# Tuning an antibody Fv against a plant helical domain

The starting design is an antibody Fv modelled against the helices of a flowering-plant target, a bifunctional inhibitor/plant lipid transfer protein/seed storage helical domain-containing protein. All structures and binding effects here are computed, not measured.

Target: MAIMNINSMMVLAFFAMTGILISSDHVARGQGCQGDLQGLITQCARFVQRAGPQKDPSQECCSVIKSVDIPCVCKYITGEIEAVVDMGKVVHVAASCGKPLDHGMKCGSYTVP

Starting design: VH: QVQLQESGPGLVKPSETLSLTCTVSGFSVSDASLHWVRQAPGKGLEWLGVIIKGGFTIYNTPFTSRLTISVDTSKNQFSLKLSSVTAADTAVYYCARSRRQLLYHWGQGTLVTVSS VL: EIVLTQSPDFQSVTPKEKVTITCRASQSVGNNLHWYQQKPDQSPKLLIKHASTSLSGIPSRFSGSGSGTDFTLTINSLEAEDAATYYCQQGSSILITFGQGTKLEIK

Folding the sequences together gives this model.
């Protein structure tokens, strides 16, 4: 898909003049994913932490998950995030919220079964 | 040698935006997990948030509506903006670098006073 | 939110005595509990990681123990330069929290 529709082309042109095509850092990459990413952390982190049993997500967590482009977020998962997040629980939570992740999809170093 | 140094105005008026910069050396901001932590006078440490590789930000819950953390890779800096400040935001502000949720390196801290 | 509660809040201590500081977590953090020392007018300094692992250059009189929810920092023979505030910090959650601090003063 093109990065943006026609109405977004004026914004992209502005970023191109500030170096978006050369440096790509005038627009933070984590902010380029659709949805409430901070809400994802606050509402879902307790269901994907490494400690404790696998749990079904709350309604609040699922509401945020439905708004977030999880495949996009997965591109930014690093060892820092993987240290505190259980990727198997992420797969369970996504599926439980009606947004199952595709077989073979990469999320950080994890491959969805 | 890893170093972090906070800079910015020491005095901010209520309702305005507190803006701080952390200049780092010995590593690239693009390869690091970078935190802001503050400490009100005579009080304990309060974690504000982190920006991690890829520009992804995570904020402590009370600050989600007021806090922005960003990086400037060309200057090897990262910054904090905290909007709509009150006297309760008076604190020493630290930038820090982590690995795996351990804060190994800290700046010296800078006092910001919110006062009329 | 994982709440860390330290005890005591404040302690006045005679040199060469043993000091024990506790940190209790509101839920299990495994061994992801770390201790920092903050001397007056200084930045915090990481002292012990993962409950019990001392960083290089930390005097042997400092030790940590515990797992799960109950953790202890011990200073086996207090020295004058140990007057500081000590904080526990959990790294089990993506949202980092600190204990409220324990201030040690020398008598």

Binder residues are marked HC (heavy chain) or LC (light chain) and numbered sequentially along each chain; unmarked residues belong to the target.

The starting interface is largely hydrophobic. HC I58 and LC L95 rest on I41, HC I52 and LC I94 meet I81, and LC I94 and HC Q101 cover V84. HC Y59 and HC T64 lie against Q38, while the backbones of HC Y59 and HC R100 hydrogen-bond to Q38 and E80, respectively.

## The hydrophobic patch around I41, I81 and V84

HC G54→N + HC T57→P + LC I94→L gives a large predicted gain and becomes the baseline. HC N54 reaches T78, where glycine had no lasting contact, and the HC P57 backbone hydrogen-bonds to Q38. LC L94 keeps V84 and trades I81 for I41 and V85, spanning the hydrophobic patch.

New hydrogen bonds also join HC S33 to E80, LC S92 to Q49 and LC Q27 to the R46 backbone, while the HC T64 and HC R100 contacts lapse. No single mutation can be credited.

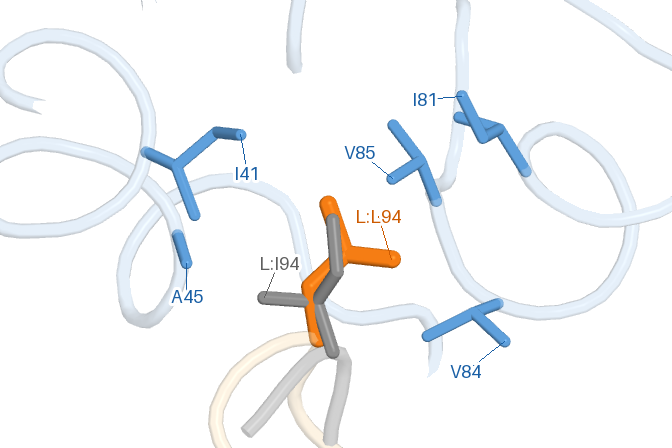
LC I94→L, with the old side chain gray, the new one orange, and target I41, A45, I81, V84 and V85 blue. Only one of the repeated predictions is pictured each time, with dashes for its possible hydrogen bonds; only those that persist from model to model count as bonds in the text.

HC I52→L + LC I96→W is a better predicted binder and is carried forward as the baseline. HC L52 retains I81 and adds E80, and HC T64 returns to Q38. Leucine branches farther from the backbone and may fit this surface better. LC W96 makes no stable target contact, though an indirect contribution is possible.

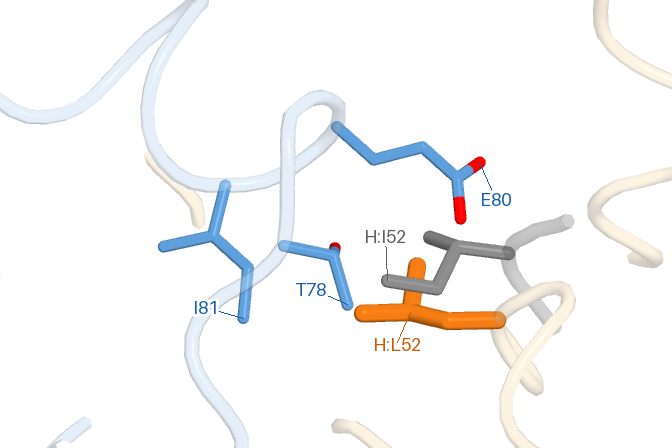
HC I52→L beside target T78, E80 and I81.

## CDR-H2, CDR-L1 and their neighbors

HC A32→G + HC F56→L + LC G30→L leaves predicted affinity about the same and is not kept. The HC F56 ring lies on L37 and I41, whereas leucine only grazes I81. LC L30 settles against A51, perhaps offsetting this and other lost contacts, including the bond from LC Q27 to R46. HC position 32 stays off the target.

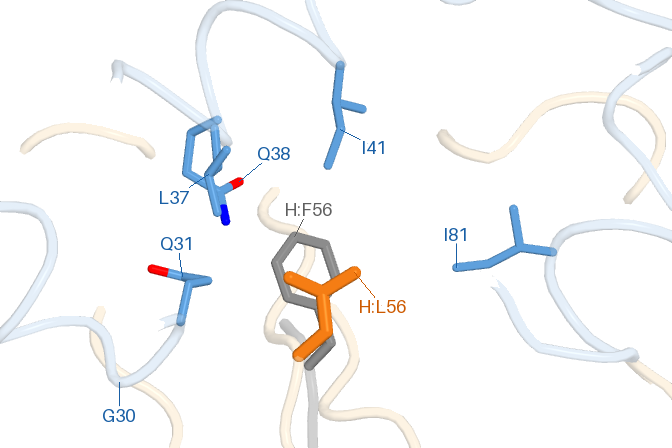
HC F56→L among target Q31, L37, I41 and I81.

HC I58→Q + HC Y59→S + LC S28→Q is expected to be a much weaker binder. In the baseline, HC I58 covers I41, HC Y59 holds Q38, and the LC S28 backbone bonds to Q49. The mutant cannot be placed reliably, so its contacts are unknown. Replacing nonpolar and aromatic surface with polar groups is a plausible cause.

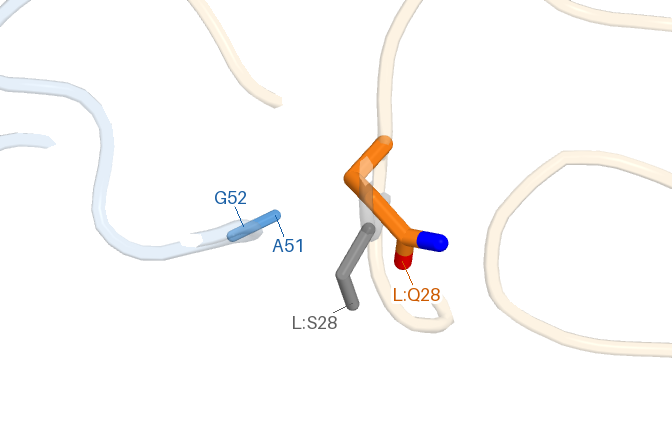
LC S28→Q near target A51 and G52.

HC N54→L + LC V29→N + LC G91→F brings a large predicted loss. HC L54 touches Y76 and T78 but cannot make asparagine's hydrogen bond to the Y76 backbone. LC N29, like valine, only skims A51. LC F91 presses on V84, HC Q101 loses that residue, and the pose shifts. Either the missing bond or crowding by the ring could contribute.

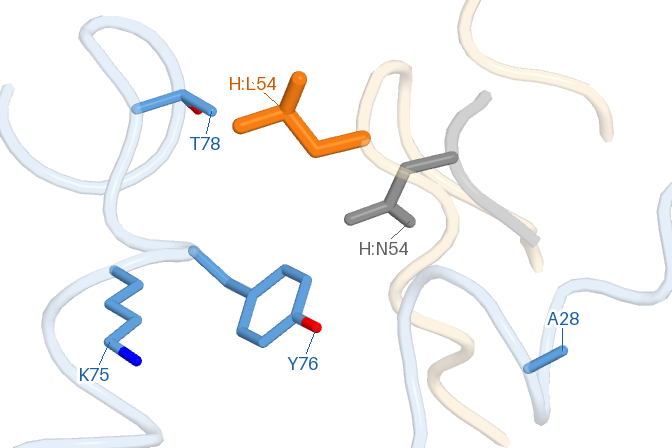
HC N54→L beside target K75, Y76 and T78.

With HC S33→K + HC L52→K + LC Q27→L, predicted affinity decreases sharply. The Fv adopts a different pose, without the hydrogen bonds from HC S33 to E80 and from LC Q27 to R46. HC K52 merely brushes V84, where leucine covered E80 and I81. Although E80 is acidic, neither lysine pairs with it, suggesting that long charged side chains fit poorly here.

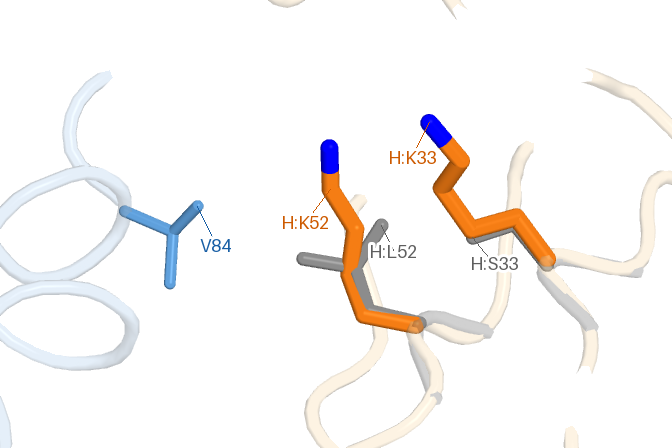
HC L52→K + HC S33→K near target V84, with the old binder laid onto the new pose.

## The rim, from Q49 to Q31

HC F56→L + LC V29→I + LC S92→N is a poorer predicted binder. LC N92 preserves serine's hydrogen bond to Q49 and adds packing, while LC I29 remains marginal at A51. HC L56 gives up L37 and I41, the pose shifts, and HC T64 and LC Q27 disengage. Keeping the Q49 bond is evidently not enough in this combination.

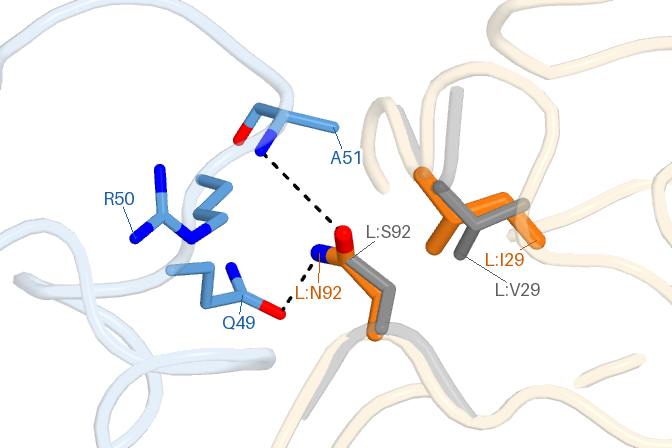
LC S92→N + LC V29→I beside target Q49, R50 and A51.

HC G55→R + LC S93→Y is computed to be unfavorable. Tyrosine turns a glancing approach to Q49 into packing and a hydrogen bond, but LC S92 loses its own bond to Q49, and LC Q27 releases R46. The new bond may therefore only replace an old one. HC R55 finds no steady partner, where glycine grazed R29.

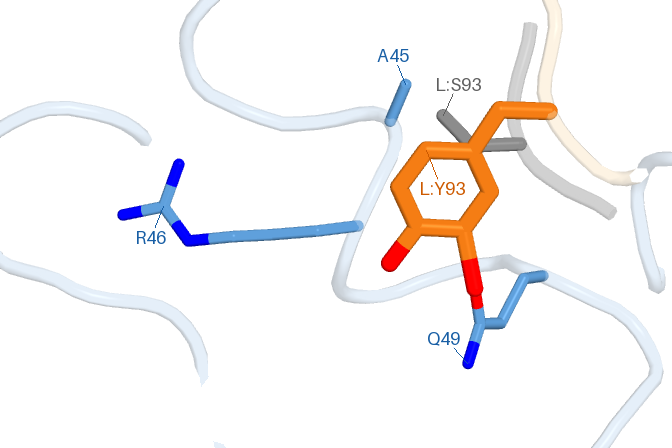
LC S93→Y near target A45, R46 and Q49.

HC F56→L + HC Y104→D is computed to be roughly neutral, so the baseline stands. Leucine exchanges L37 and I41 for faint contact with A28 and I81, and HC position 104 engages the target in neither form. The bond from LC Q27 to R46 again disappears without a net penalty, which suggests it is dispensable.

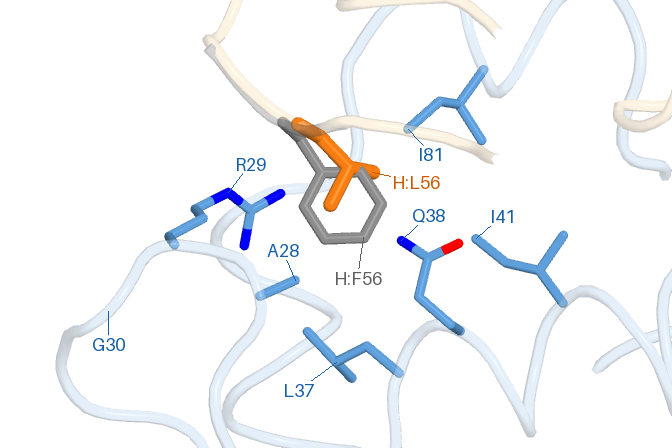
HC F56→L among target A28, L37, I41 and I81.

HC F56→L + LC N31→S is a comparable predicted binder and is set aside. Here leucine leans on Q31, while neither residue at LC position 31 holds the target. The aromatic contact with L37 and I41 appears replaceable.

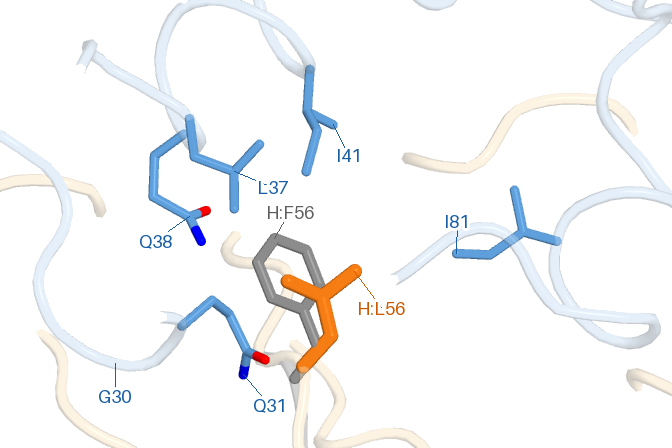
HC F56→L with target Q31, L37, Q38 and I41.

## Around Q38, A51 and E80

HC P57→Q + LC S28→F produces a predicted loss. Both positions keep their backbone hydrogen bonds, to Q38 and Q49, and the new ring adds contact with A51 and G52. Meanwhile HC F56 moves from L37 to I81, and LC Q27 lets go of R46. These contacts do not clearly explain the loss; proline's restraint on the loop may matter.

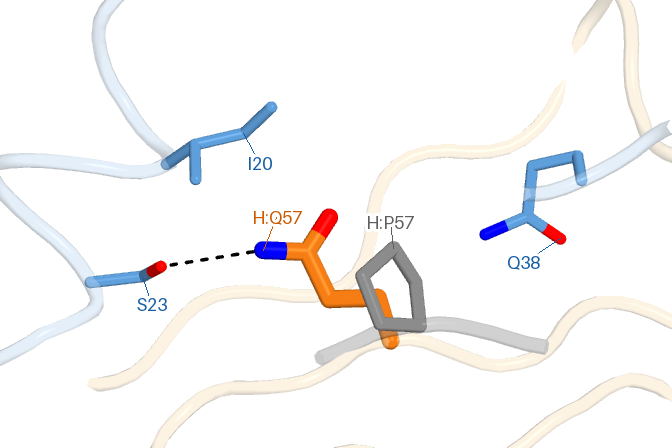
HC P57→Q near target I20, S23 and Q38.

HC S30→K + HC P57→S + LC S92→M is a far poorer predicted binder. HC K30 stays out of contact, and HC S57 keeps the backbone bond to Q38. Methionine, however, lacks the hydroxyl of LC S92 and leaves Q49 to graze V84. As the pose shifts, LC S28 also loses Q49 and HC L52 loses E80. A lost polar anchor and a looser CDR-H2 are both plausible causes.

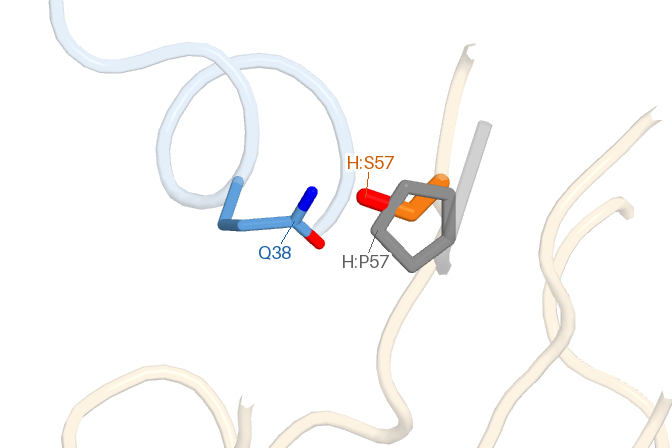
HC P57→S beside target Q38.

For HC G55→S + HC Q101→I, predicted affinity decreases. Locally both gain: HC S55 nestles against A28 and bonds to its backbone, while HC I101 keeps V84 and adds a backbone bond to E80. But HC L52 slips off E80, HC N54 off T78, and HC P57 loses its Q38 bond. The new contacts seem to cost more useful ones along CDR-H2.

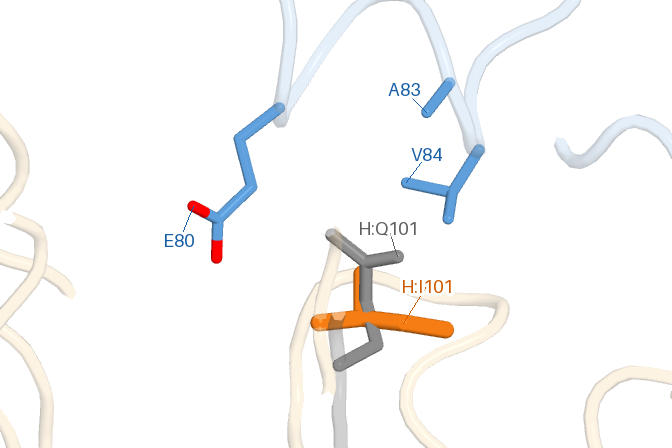
HC Q101→I beside target E80, A83 and V84.

HC Q101→M + LC V29→M + LC S92→H is computed to be strongly unfavorable. HC M101 leaves V84 and hardly reaches E80, LC M29 loses the faint A51 contact, and LC H92 rests on A51 instead of bonding to Q49. The pose shifts, and LC S28 again releases Q49. This supports a small polar residue at LC position 92, though the methionines may share the blame.

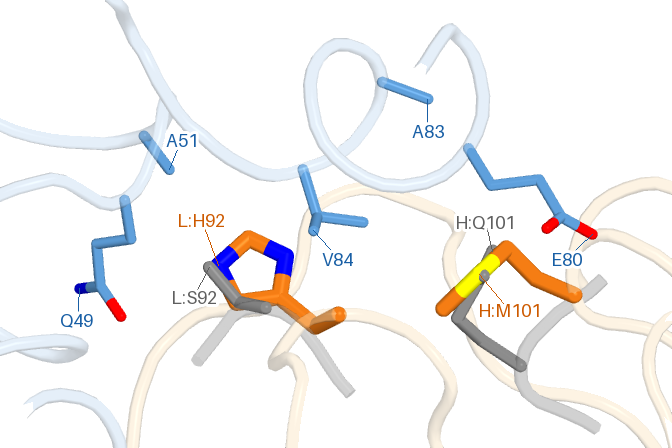
LC S92→H + HC Q101→M with target Q49, A51, E80 and V84.

## CDR-H3 and the periphery

HC F56→L + HC R100→D + LC G30→L is expected to be a stronger binder and becomes the baseline. HC L56 trades L37 and I41 for Q31, and LC L30 firms up the contact with A51. In the shifted pose LC L94 regains I81, although HC L52 loses E80, LC Q27 loses R46 and LC S28 loses Q49.

Both leucines appeared with HC A32→G in a neutral mutant, which points toward HC R100→D without isolating it. Neither arginine nor aspartate steadily touches the target here, so any effect is presumably indirect, through charge or loop shape.

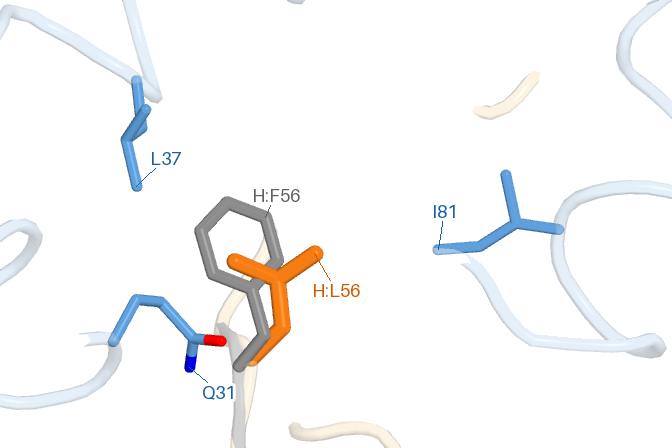
HC F56→L near target Q31, L37 and I81, with the old binder laid onto the new pose.

HC L102→A + LC L55→V makes little difference to predicted affinity and is not adopted. Neither position engages the target before or after. Elsewhere, LC L30 picks up R50 and LC L94 drops I81.

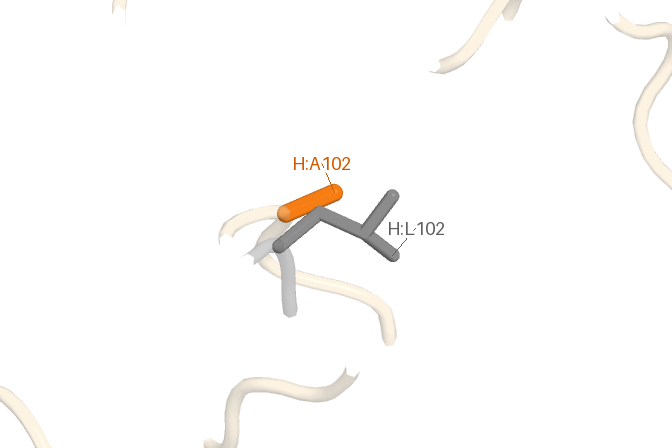
HC L102→A, with no target residue close enough to draw.

## The whole interface

The best design is a far better predicted binder than the start, with a confidently modelled interface. It carries HC I52→L + HC G54→N + HC F56→L + HC T57→P + HC R100→D + LC G30→L + LC I94→L + LC I96→W.

Final design: VH: QVQLQESGPGLVKPSETLSLTCTVSGFSVSDASLHWVRQAPGKGLEWLGVILKNGLPIYNTPFTSRLTISVDTSKNQFSLKLSSVTAADTAVYYCARSRDQLLYHWGQGTLVTVSS VL: EIVLTQSPDFQSVTPKEKVTITCRASQSVLNNLHWYQQKPDQSPKLLIKHASTSLSGIPSRFSGSGSGTDFTLTINSLEAEDAATYYCQQGSSLLWTFGQGTKLEIK

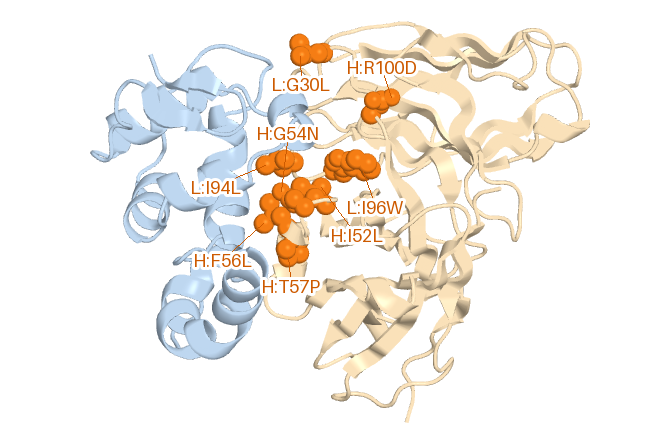
The final complex, with the target pale blue, the binder pale orange and the mutated side chains as orange spheres.

The predictions favor an aliphatic center: LC L94 across I41, I81, V84 and V85, HC L52 on I81, and HC I58 and LC L95 on I41. Around it, HC Q101 meets V84, HC T61 meets T42, and leucines at HC 56 and LC 30 suit Q31 and A51.

They also favor compact polar side chains at HC S33 for E80 and HC N54 for the Y76 backbone, with a CDR-H2 shape that offers backbone bonds from HC G55 to Q31 and from HC P57 and HC Y59 to Q38. Serine remains preferred at LC 92, although LC Q27 supplies the final bond to Q49.

Since mutations came in groups, the cautions are inferences. The predictions disfavor lysines at HC 33 and 52, polar replacements at HC 58 and 59, bulky residues at LC 91 to 93, and giving up HC G55 or HC P57. They favor a new contact only when the rest of the interface can accommodate it.